# Side-chain changes in a nanobody against an Mce-related protein

The starting design is a 116-residue nanobody that sits against its target mainly through CDR2 and CDR3. The target is a cell entry (Mce) related family protein from Streptomycetaceae, or possibly one domain of it.

Target sequence: MNANPFNLRVIEEFRANGGAVGGEFAGTPLLLLTTRGARSGELRTTPLVYLPDADGRPHVFALNGGAPVAPAWYHNLRAHPESLRVELGGDAFPARAVEVTDPAEYEELWRRQTAAEPKFAAFRERAGRAIPVVRLERRG

Starting nanobody: QLQLVESGGGLVQAGGSMRLSCAASGTIDAPIMGWHRQAPGKQRELVAKIEDEDLYYDDSVKGRFTISRDNTKNTVYLQMNSLKVEDTAVYYCAAVSQILQALIYWGQGTQVTVSS

Backbone model:
């Protein structure tokens, strides 16, 4: 697993409280995404804010704070798509990643995410790249 | 509350070296830290970023600049070698929440001036 001490504390709290993390994340929908490192092959677990669709399926945005490159978890996901796991609430499951490519669905998800977190719009513009929106579905 | 404090800027001749430091105080959920710069009349641009084991460098600095992190001191460094006049800018330390992917904390900036 990665060794970032802050992420480890968030992961511990998430797992101890059925997916709830307090403090600055109180009321924030979080999941844990486990990916296999694209270069190292080591498993990495990353807490992420997600946006559920009408059916409760979680979506994550590969925004990386508006950087011109996608976040590490997205690169890992692309390199080892068969090694994905999601923890959501008290549930843990192997997952598959589905990139949202339909323009209407993509823009609706962006509208909803921006309404929840307005800074997403400014970071999207700054990035200068198409930002992947990934739906995480239970595999199997 | 997070505070980022840059140090190490100043005047240097072209071809020279300089190391910037950014000390973070307070509790932070930002495994992503980096350096941005803003040259006169230009927009602020990402120079280098460190995210766990992954490093990113802008093409204009690749091979000349090195970002590193000392987690025991909660400090990020930017070693700048083979400096060019076009590296002249205000350099800002930044921390990005990986979890929220939208929250940025900025330092006050430190001036780097490269003279020919």
């Amino acid at each position: 697993m990665n060794a970032n001490p802050f992420n480890l504390r968030v992961i511990e709290e998430f797992r101890a409280n059925g997916g709830a993390v307090g403090g600055e994340f109180a009321g924030t929908p979080l999941l844990l995404l486990t990916t296999r490192g694209a270069r190292s092959g080591e498993l990495r677990t990353t807490p992420l804010v997600y946006l559920p669709d009408a059916d409760g399926r979680p979506h994550v945005f590969a925004l990386n704070g508006g950087a011109p490159v996608a976040p590490a978890w997205y690169h890992n996901l692309r390199a080892h798509p068969e090694s994905l796991r999601v923890e959501l609430g008290g549930d843990a499951f192997p997952a598959r990643a589905v990139e949202v490519t339909d323009p209407a669905e993509y823009e609706e998800l962006w509208r909803r995410q921006t309404a929840a977190e307005p800074k997403f719009a400014a970071f999207r513009e700054r990035a200068g790249r198409a930002i992947p929106v990934v739906r995480l579905e239970r595999r199997g | 509350q997070l505070q980022l404090v840059e140090s190490g800027g100043g005047l240097v001749q072209a071809g020279g070296s300089m190391r910037l430091s950014c000390a973070a105080s307070g509790t932070i959920d930002a495994p992503i830290m980096g350096w941005h710069r803003q040259a006169p009349g230009k927009q602020r641009e990402l120079v280098a970023k460190i995210e766990d084991e992954d490093l990113y460098y802008d093409d204009s600095v690749k091979g000349r600049f090195t970002i590193s992190r000392d987690n025991t001191k909660n400090t990020v460094y930017l070693q700048m070698n083979s400096l060019k006049v076009e590296d002249t800018a205000v350099y800002y330390c930044a921390a990005v929440s990986q979890i929220l992917q939208a929250l940025i904390y900025w330092g006050q900036g430190t001036q780097v001036t490269v003279s020919s």

Every structure and outcome here is a computed prediction, untested by experiment. Residues are numbered sequentially along each chain, not by an antibody scheme.

In CDR3, I99 nestles among target V10, F25, P47 and L48 and makes a backbone hydrogen bond with target V49. Binder Q98 hydrogen-bonds to target N7, and binder Q101 to the backbone of target L63, N64 and G65. Binder L100 leans on target F25, while binder A102 meets target K119, F120 and F123, the last shared with binder I104.

In CDR2, E51 lies against target A72, E53 engages target S40 and R44, and Y56 covers target P68 and V69. Framework L46 also meets target P68. In CDR1, D29 touches target F6, close to the like-charged target E24.

Each trial changes the nanobody and is compared with the baseline, the best design so far.

## 1. E53S

E53S, in CDR2, scores below the starting design. The glutamate forms a hydrogen bond with target S40 and a salt bridge with target R44, whereas the serine variant cannot be placed reliably. Serine is short and uncharged, so it probably cannot replace those interactions.

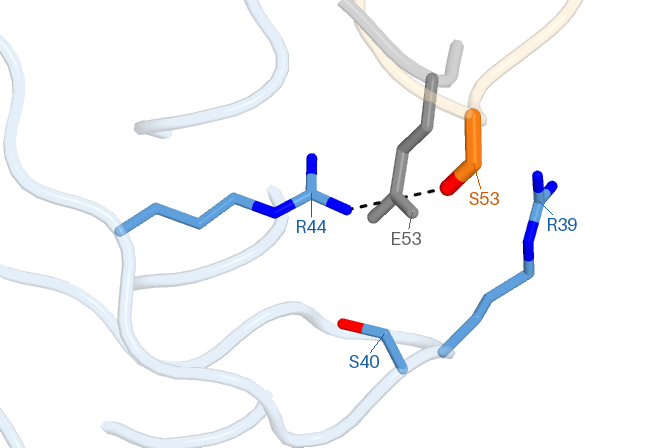
E53S, with the old side chain in gray, the new one in orange, and target R39, S40 and R44 in blue. These views use one predicted model apiece and draw its polar contacts as dashes; only those that persist from model to model count as bonds in the text.

## 2. D29V/A102F

D29V/A102F scores about level with the baseline and is not kept. In CDR1, valine removes the charge near target E24 but only grazes target N4 and F6. In CDR3, phenylalanine keeps alanine's partners and adds target E117. Elsewhere, binder P31 meets target N4, and binder E53 loses its bond to target S40. The two changes could each be neutral, or they could cancel.

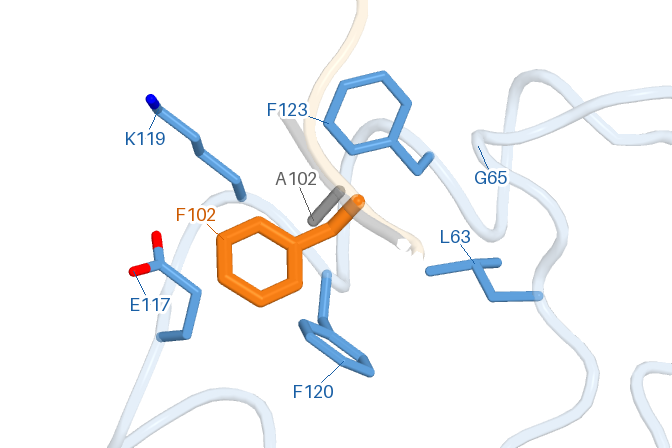
A102F with target E117, K119, F120 and F123.

## 3. D29Y

With D29Y, the nanobody is less likely to bind, by the model. The aspartate rests on target F6 near E24, and the tyrosine variant has no dependable placement from which to read contacts. Removing a possible charge repulsion is evidently not enough, perhaps because the ring fits poorly here.

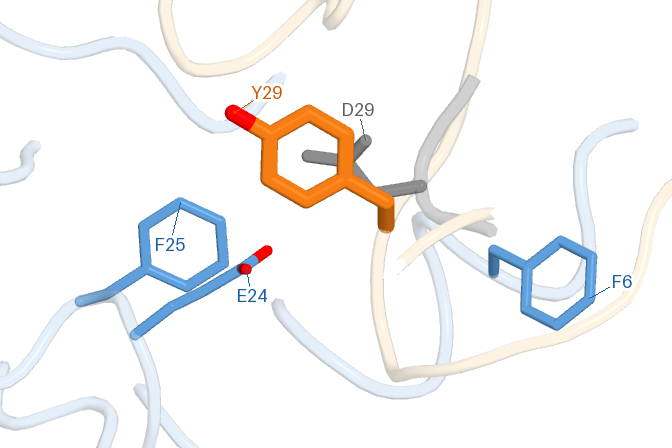
D29Y with target F6, E24 and F25.

## 4. A102T

A102T scores above the baseline and is carried forward. Threonine touches the same target residues as alanine, K119, F120 and F123, and neighboring binder Q101 gains contact with target L63. A slightly larger side chain, branched at its beta carbon, may fill the space against this helix better or steady CDR3.

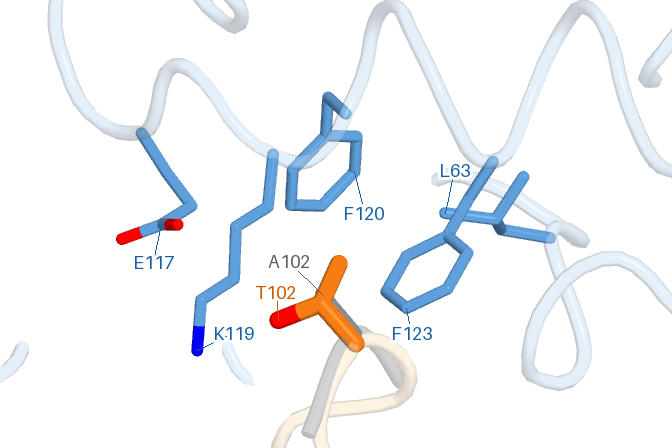
A102T with target L63, K119, F120 and F123.

## 5. E51F

E51F is predicted to bind far more weakly than the new baseline. This CDR2 glutamate lies against target P71 and A72 and hydrogen-bonds to the A72 backbone. With phenylalanine, the model finds no trustworthy arrangement. The ring cannot make that hydrogen bond and may also be too bulky so near the target's main chain.

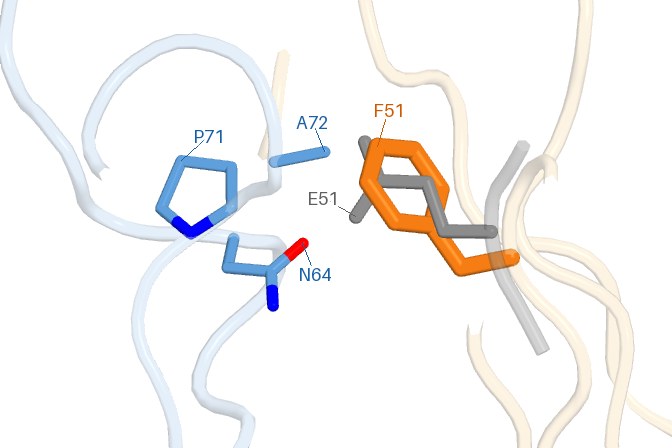
E51F with target N64, P71 and A72.

## 6. E53W

E53W scores below the baseline. In this baseline the glutamate rests against target R39, and tryptophan lies against target R44 instead. An aromatic ring can stack on arginine, but this arginine-bearing stretch seems better served by a negative charge.

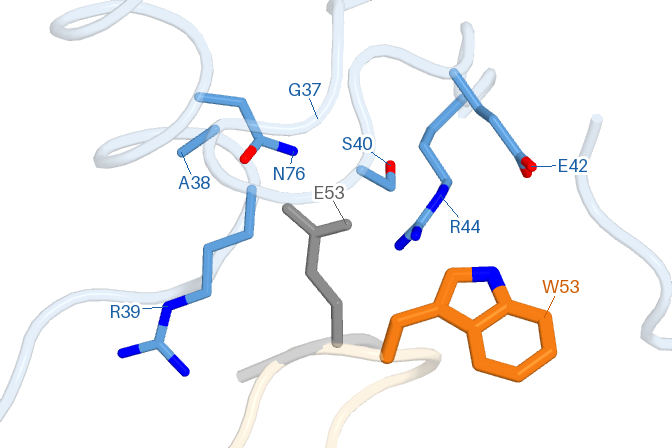
E53W with target R39, S40, E42 and R44.

## 7. D54K

By the model, D54K makes the nanobody much less likely to bind. The CDR2 aspartate only brushes target A72 and H75, and the lysine variant's position is uncertain, so the contacts do not explain a loss this large. Possibly a positive charge is unwelcome in a loop that faces target R39 and R44.

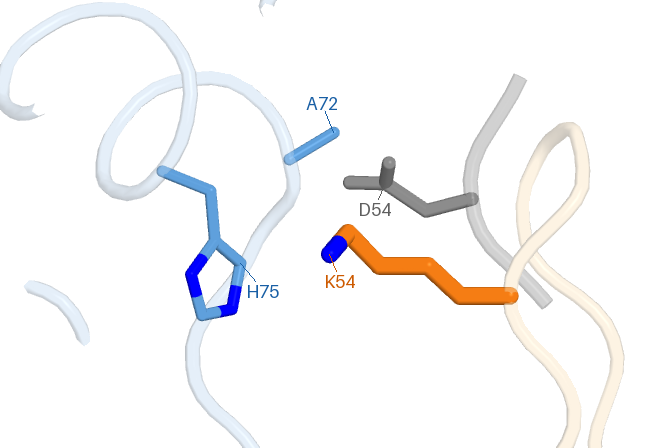
D54K with target A72 and H75.

## 8. D52N/L100V

D52N/L100V is predicted to bind more weakly. In CDR2, the aspartate lightly touches target R44 and A72, while asparagine sits more fully against R44 but has no charge. In CDR3, leucine's contact with target F25 dwindles to valine's glancing contacts with target F25, V49 and F120. The lost charge, the shorter reach or both could be responsible.

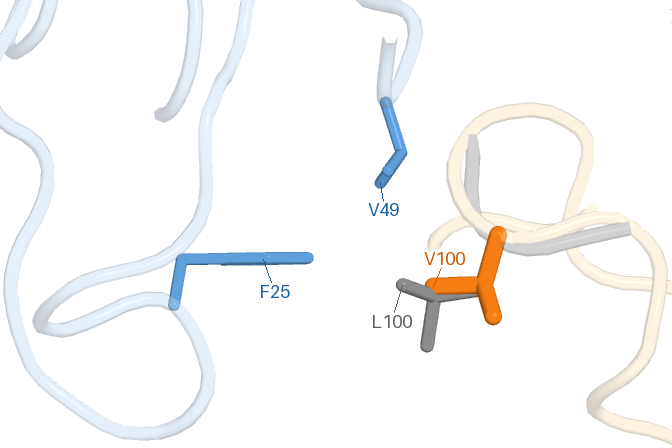
L100V with target F25 and V49.

## 9. A30G/L100R

A30G/L100R scores above the baseline, and both changes join A102T. In CDR1, glycine only skims target N4, as alanine does. In CDR3, arginine preserves leucine's contact with target F25 and adds a hydrogen bond to the backbone of target E24. Meanwhile, binder D29 comes near that same E24, and binder E53 loses contact with target R39.

Arginine plausibly suits the site because its hydrocarbon stem can lie along a ring while its tip donates hydrogen bonds. Glycine could also alter the shape of CDR1, however, so neither change can take the credit alone.

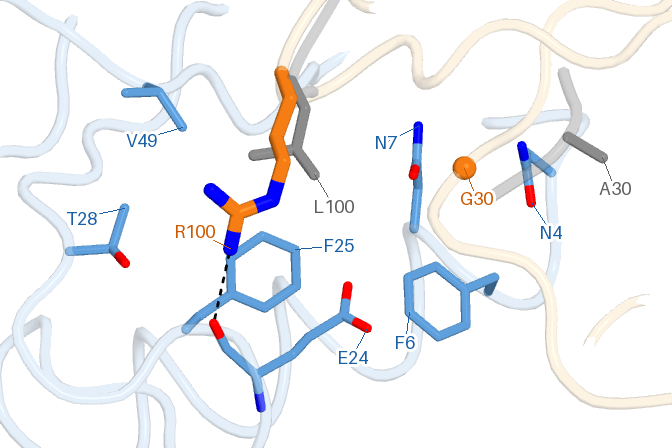
A30G/L100R with target N4, F6, E24 and F25.

## 10. E53Y

E53Y scores far below the baseline. Here the glutamate has its hydrogen bond to target S40 and salt bridge to target R44, despite the like charge of target E42 nearby. Tyrosine keeps neither and makes only faint contact with target N2, and binder D52 comes away from target R44. Serine, tryptophan and tyrosine all fall short, which suggests that the carboxylate matters more than size.

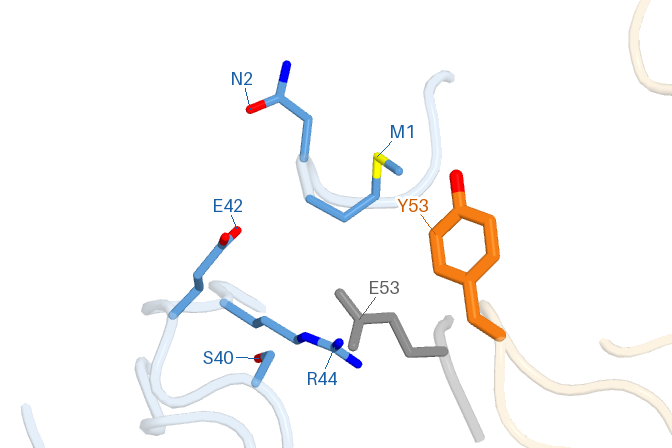
E53Y with target N2, S40, E42 and R44.

## 11. D54Y

D54Y is predicted to bind more tightly and enters the baseline. Where aspartate scarcely reaches target A72, tyrosine lies against target A72, H75 and N76 and hydrogen-bonds to N76. The rest of CDR2 gains contacts too: binder K49 with target A67, binder D52 with target A72, and binder E53 with target G37.

A broad ring with a polar tip appears to suit this helix. Position 54 therefore does not seem to need a negative charge, and the result in trial 7 more likely reflects what lysine introduces.

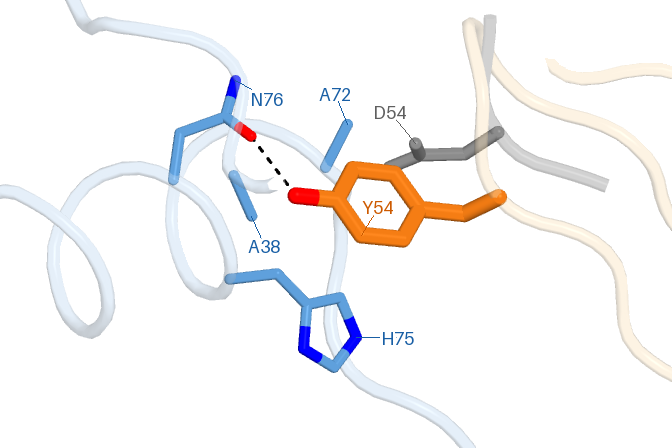
D54Y with target A72, H75 and N76.

## 12. T102P

With T102P, the design scores far below the baseline. Threonine contacts target F120 and F123, whereas proline contacts target K119 and F123. The losses spread: binder I99 leaves target L48, binder Q101 loses its bond to the backbone of target N64, and binder D52 leaves target A72. Proline restricts the backbone and lacks an amide hydrogen, so it probably distorts CDR3.

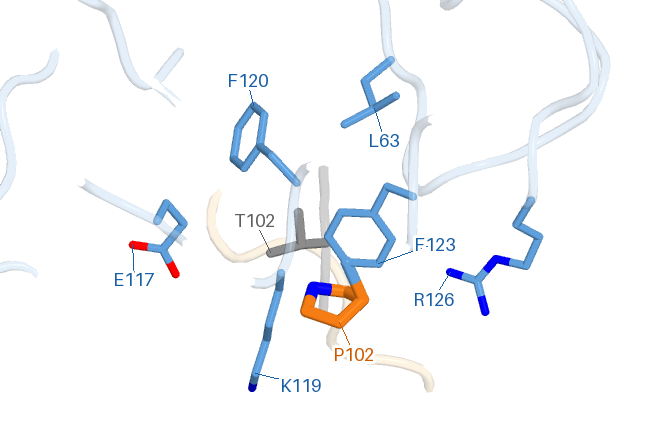
T102P with target K119, F120 and F123.

## 13. T102I

T102I is about as likely to bind as the baseline, by the model, so threonine stays. Isoleucine retains target F120 and F123 and adds target E117 and K119, and binder K49 gains a hydrogen bond to target N64. However, binder Q101 loses its bond to the backbone of target F61 and its packing against target L63. The tie suggests that a beta-branched shape matters more here than threonine's hydroxyl.

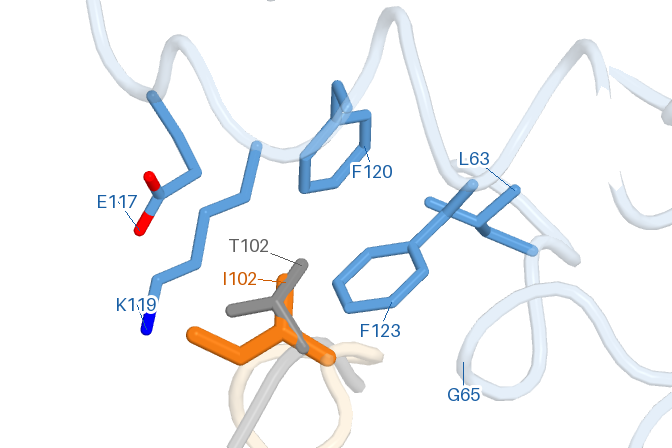
T102I with target L63, E117, K119, F120 and F123.

## 14. D52F

Predicted binding is much weaker with D52F. Aspartate touches target R44 and A72, and phenylalanine keeps only R44. Binder E51 also loses target P71, and binder E53 loses target G37 and its bond to the backbone of target A38. The ring probably displaces its CDR2 neighbors, besides removing a negative charge next to an arginine.

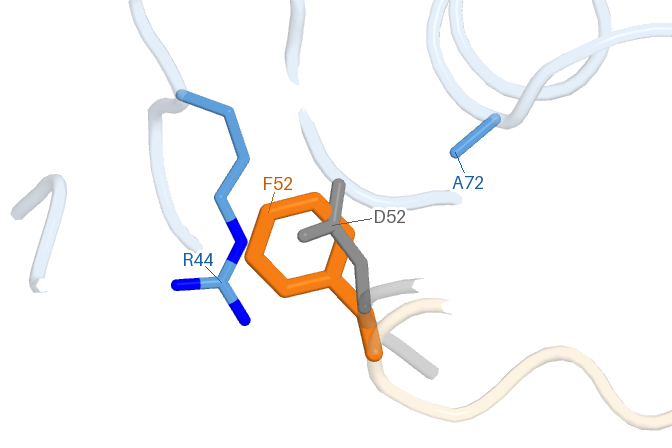
D52F with target R44 and A72.

## 15. I28M

I28M scores about the same as the baseline and is not kept. This CDR1 isoleucine has only marginal contact with target N4 and F6, and the methionine variant makes a backbone hydrogen bond to target N4. That bond, at the edge of the interface, brings no clear benefit.

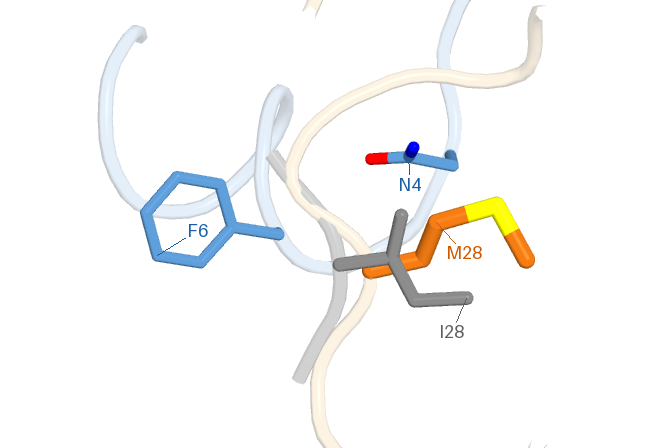
I28M with target N4 and F6.

## The best design and what the target favors

The best design is the baseline set in trial 11, carrying A30G/D54Y/L100R/A102T. It scores far above the start, and its interface is predicted with confidence.

Final nanobody: QLQLVESGGGLVQAGGSMRLSCAASGTIDGPIMGWHRQAPGKQRELVAKIEDEYLYYDDSVKGRFTISRDNTKNTVYLQMNSLKVEDTAVYYCAAVSQIRQTLIYWGQGTQVTVSS

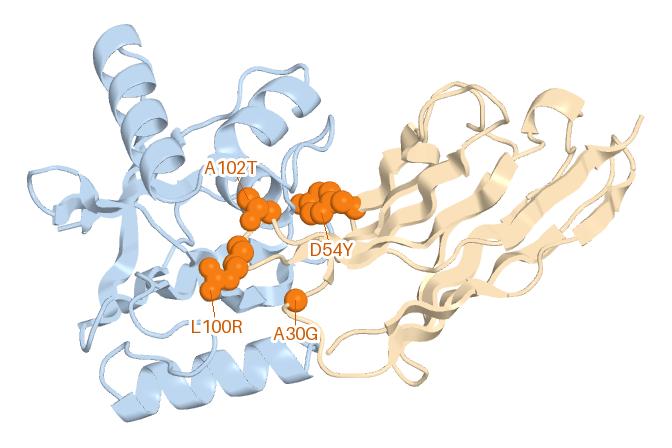
The final complex, with the target in pale blue, the nanobody in pale orange, and side chains that differ from the start as orange spheres.

The predictions favor a CDR3 that combines hydrophobic contact with hydrogen bonds to the target's backbone. Binder I99 and Q101 anchor it in the model, supported by Q98 and I104, although none of these is varied. At binder position 100, the favored residue is an arginine that reaches target F25 and the E24 backbone, tested only alongside glycine at 30. Position 102 does best with a beta-branched residue, threonine or isoleucine, against target F120 and F123.

In CDR2, the predictions favor keeping the acidic run of E51, D52 and E53, which faces target A72 and the stretch from target G37 to R44. The partners of binder E53 vary between models, and in the final one it hydrogen-bonds to target S40 and the backbone of target A38 and R39. Binder position 54 favors tyrosine against target A72, H75 and N76, while the unchanged binder Y56 and L46 cover target P68.

The changes to avoid in the nanobody, by these predictions, are aromatic rings at 51 to 53, serine at 53, lysine at 54, proline at 102, tyrosine at 29 and the D52N/L100V pair. Added contact alone is a poor guide, so judge each change also by whether its neighbors keep their hold on the target.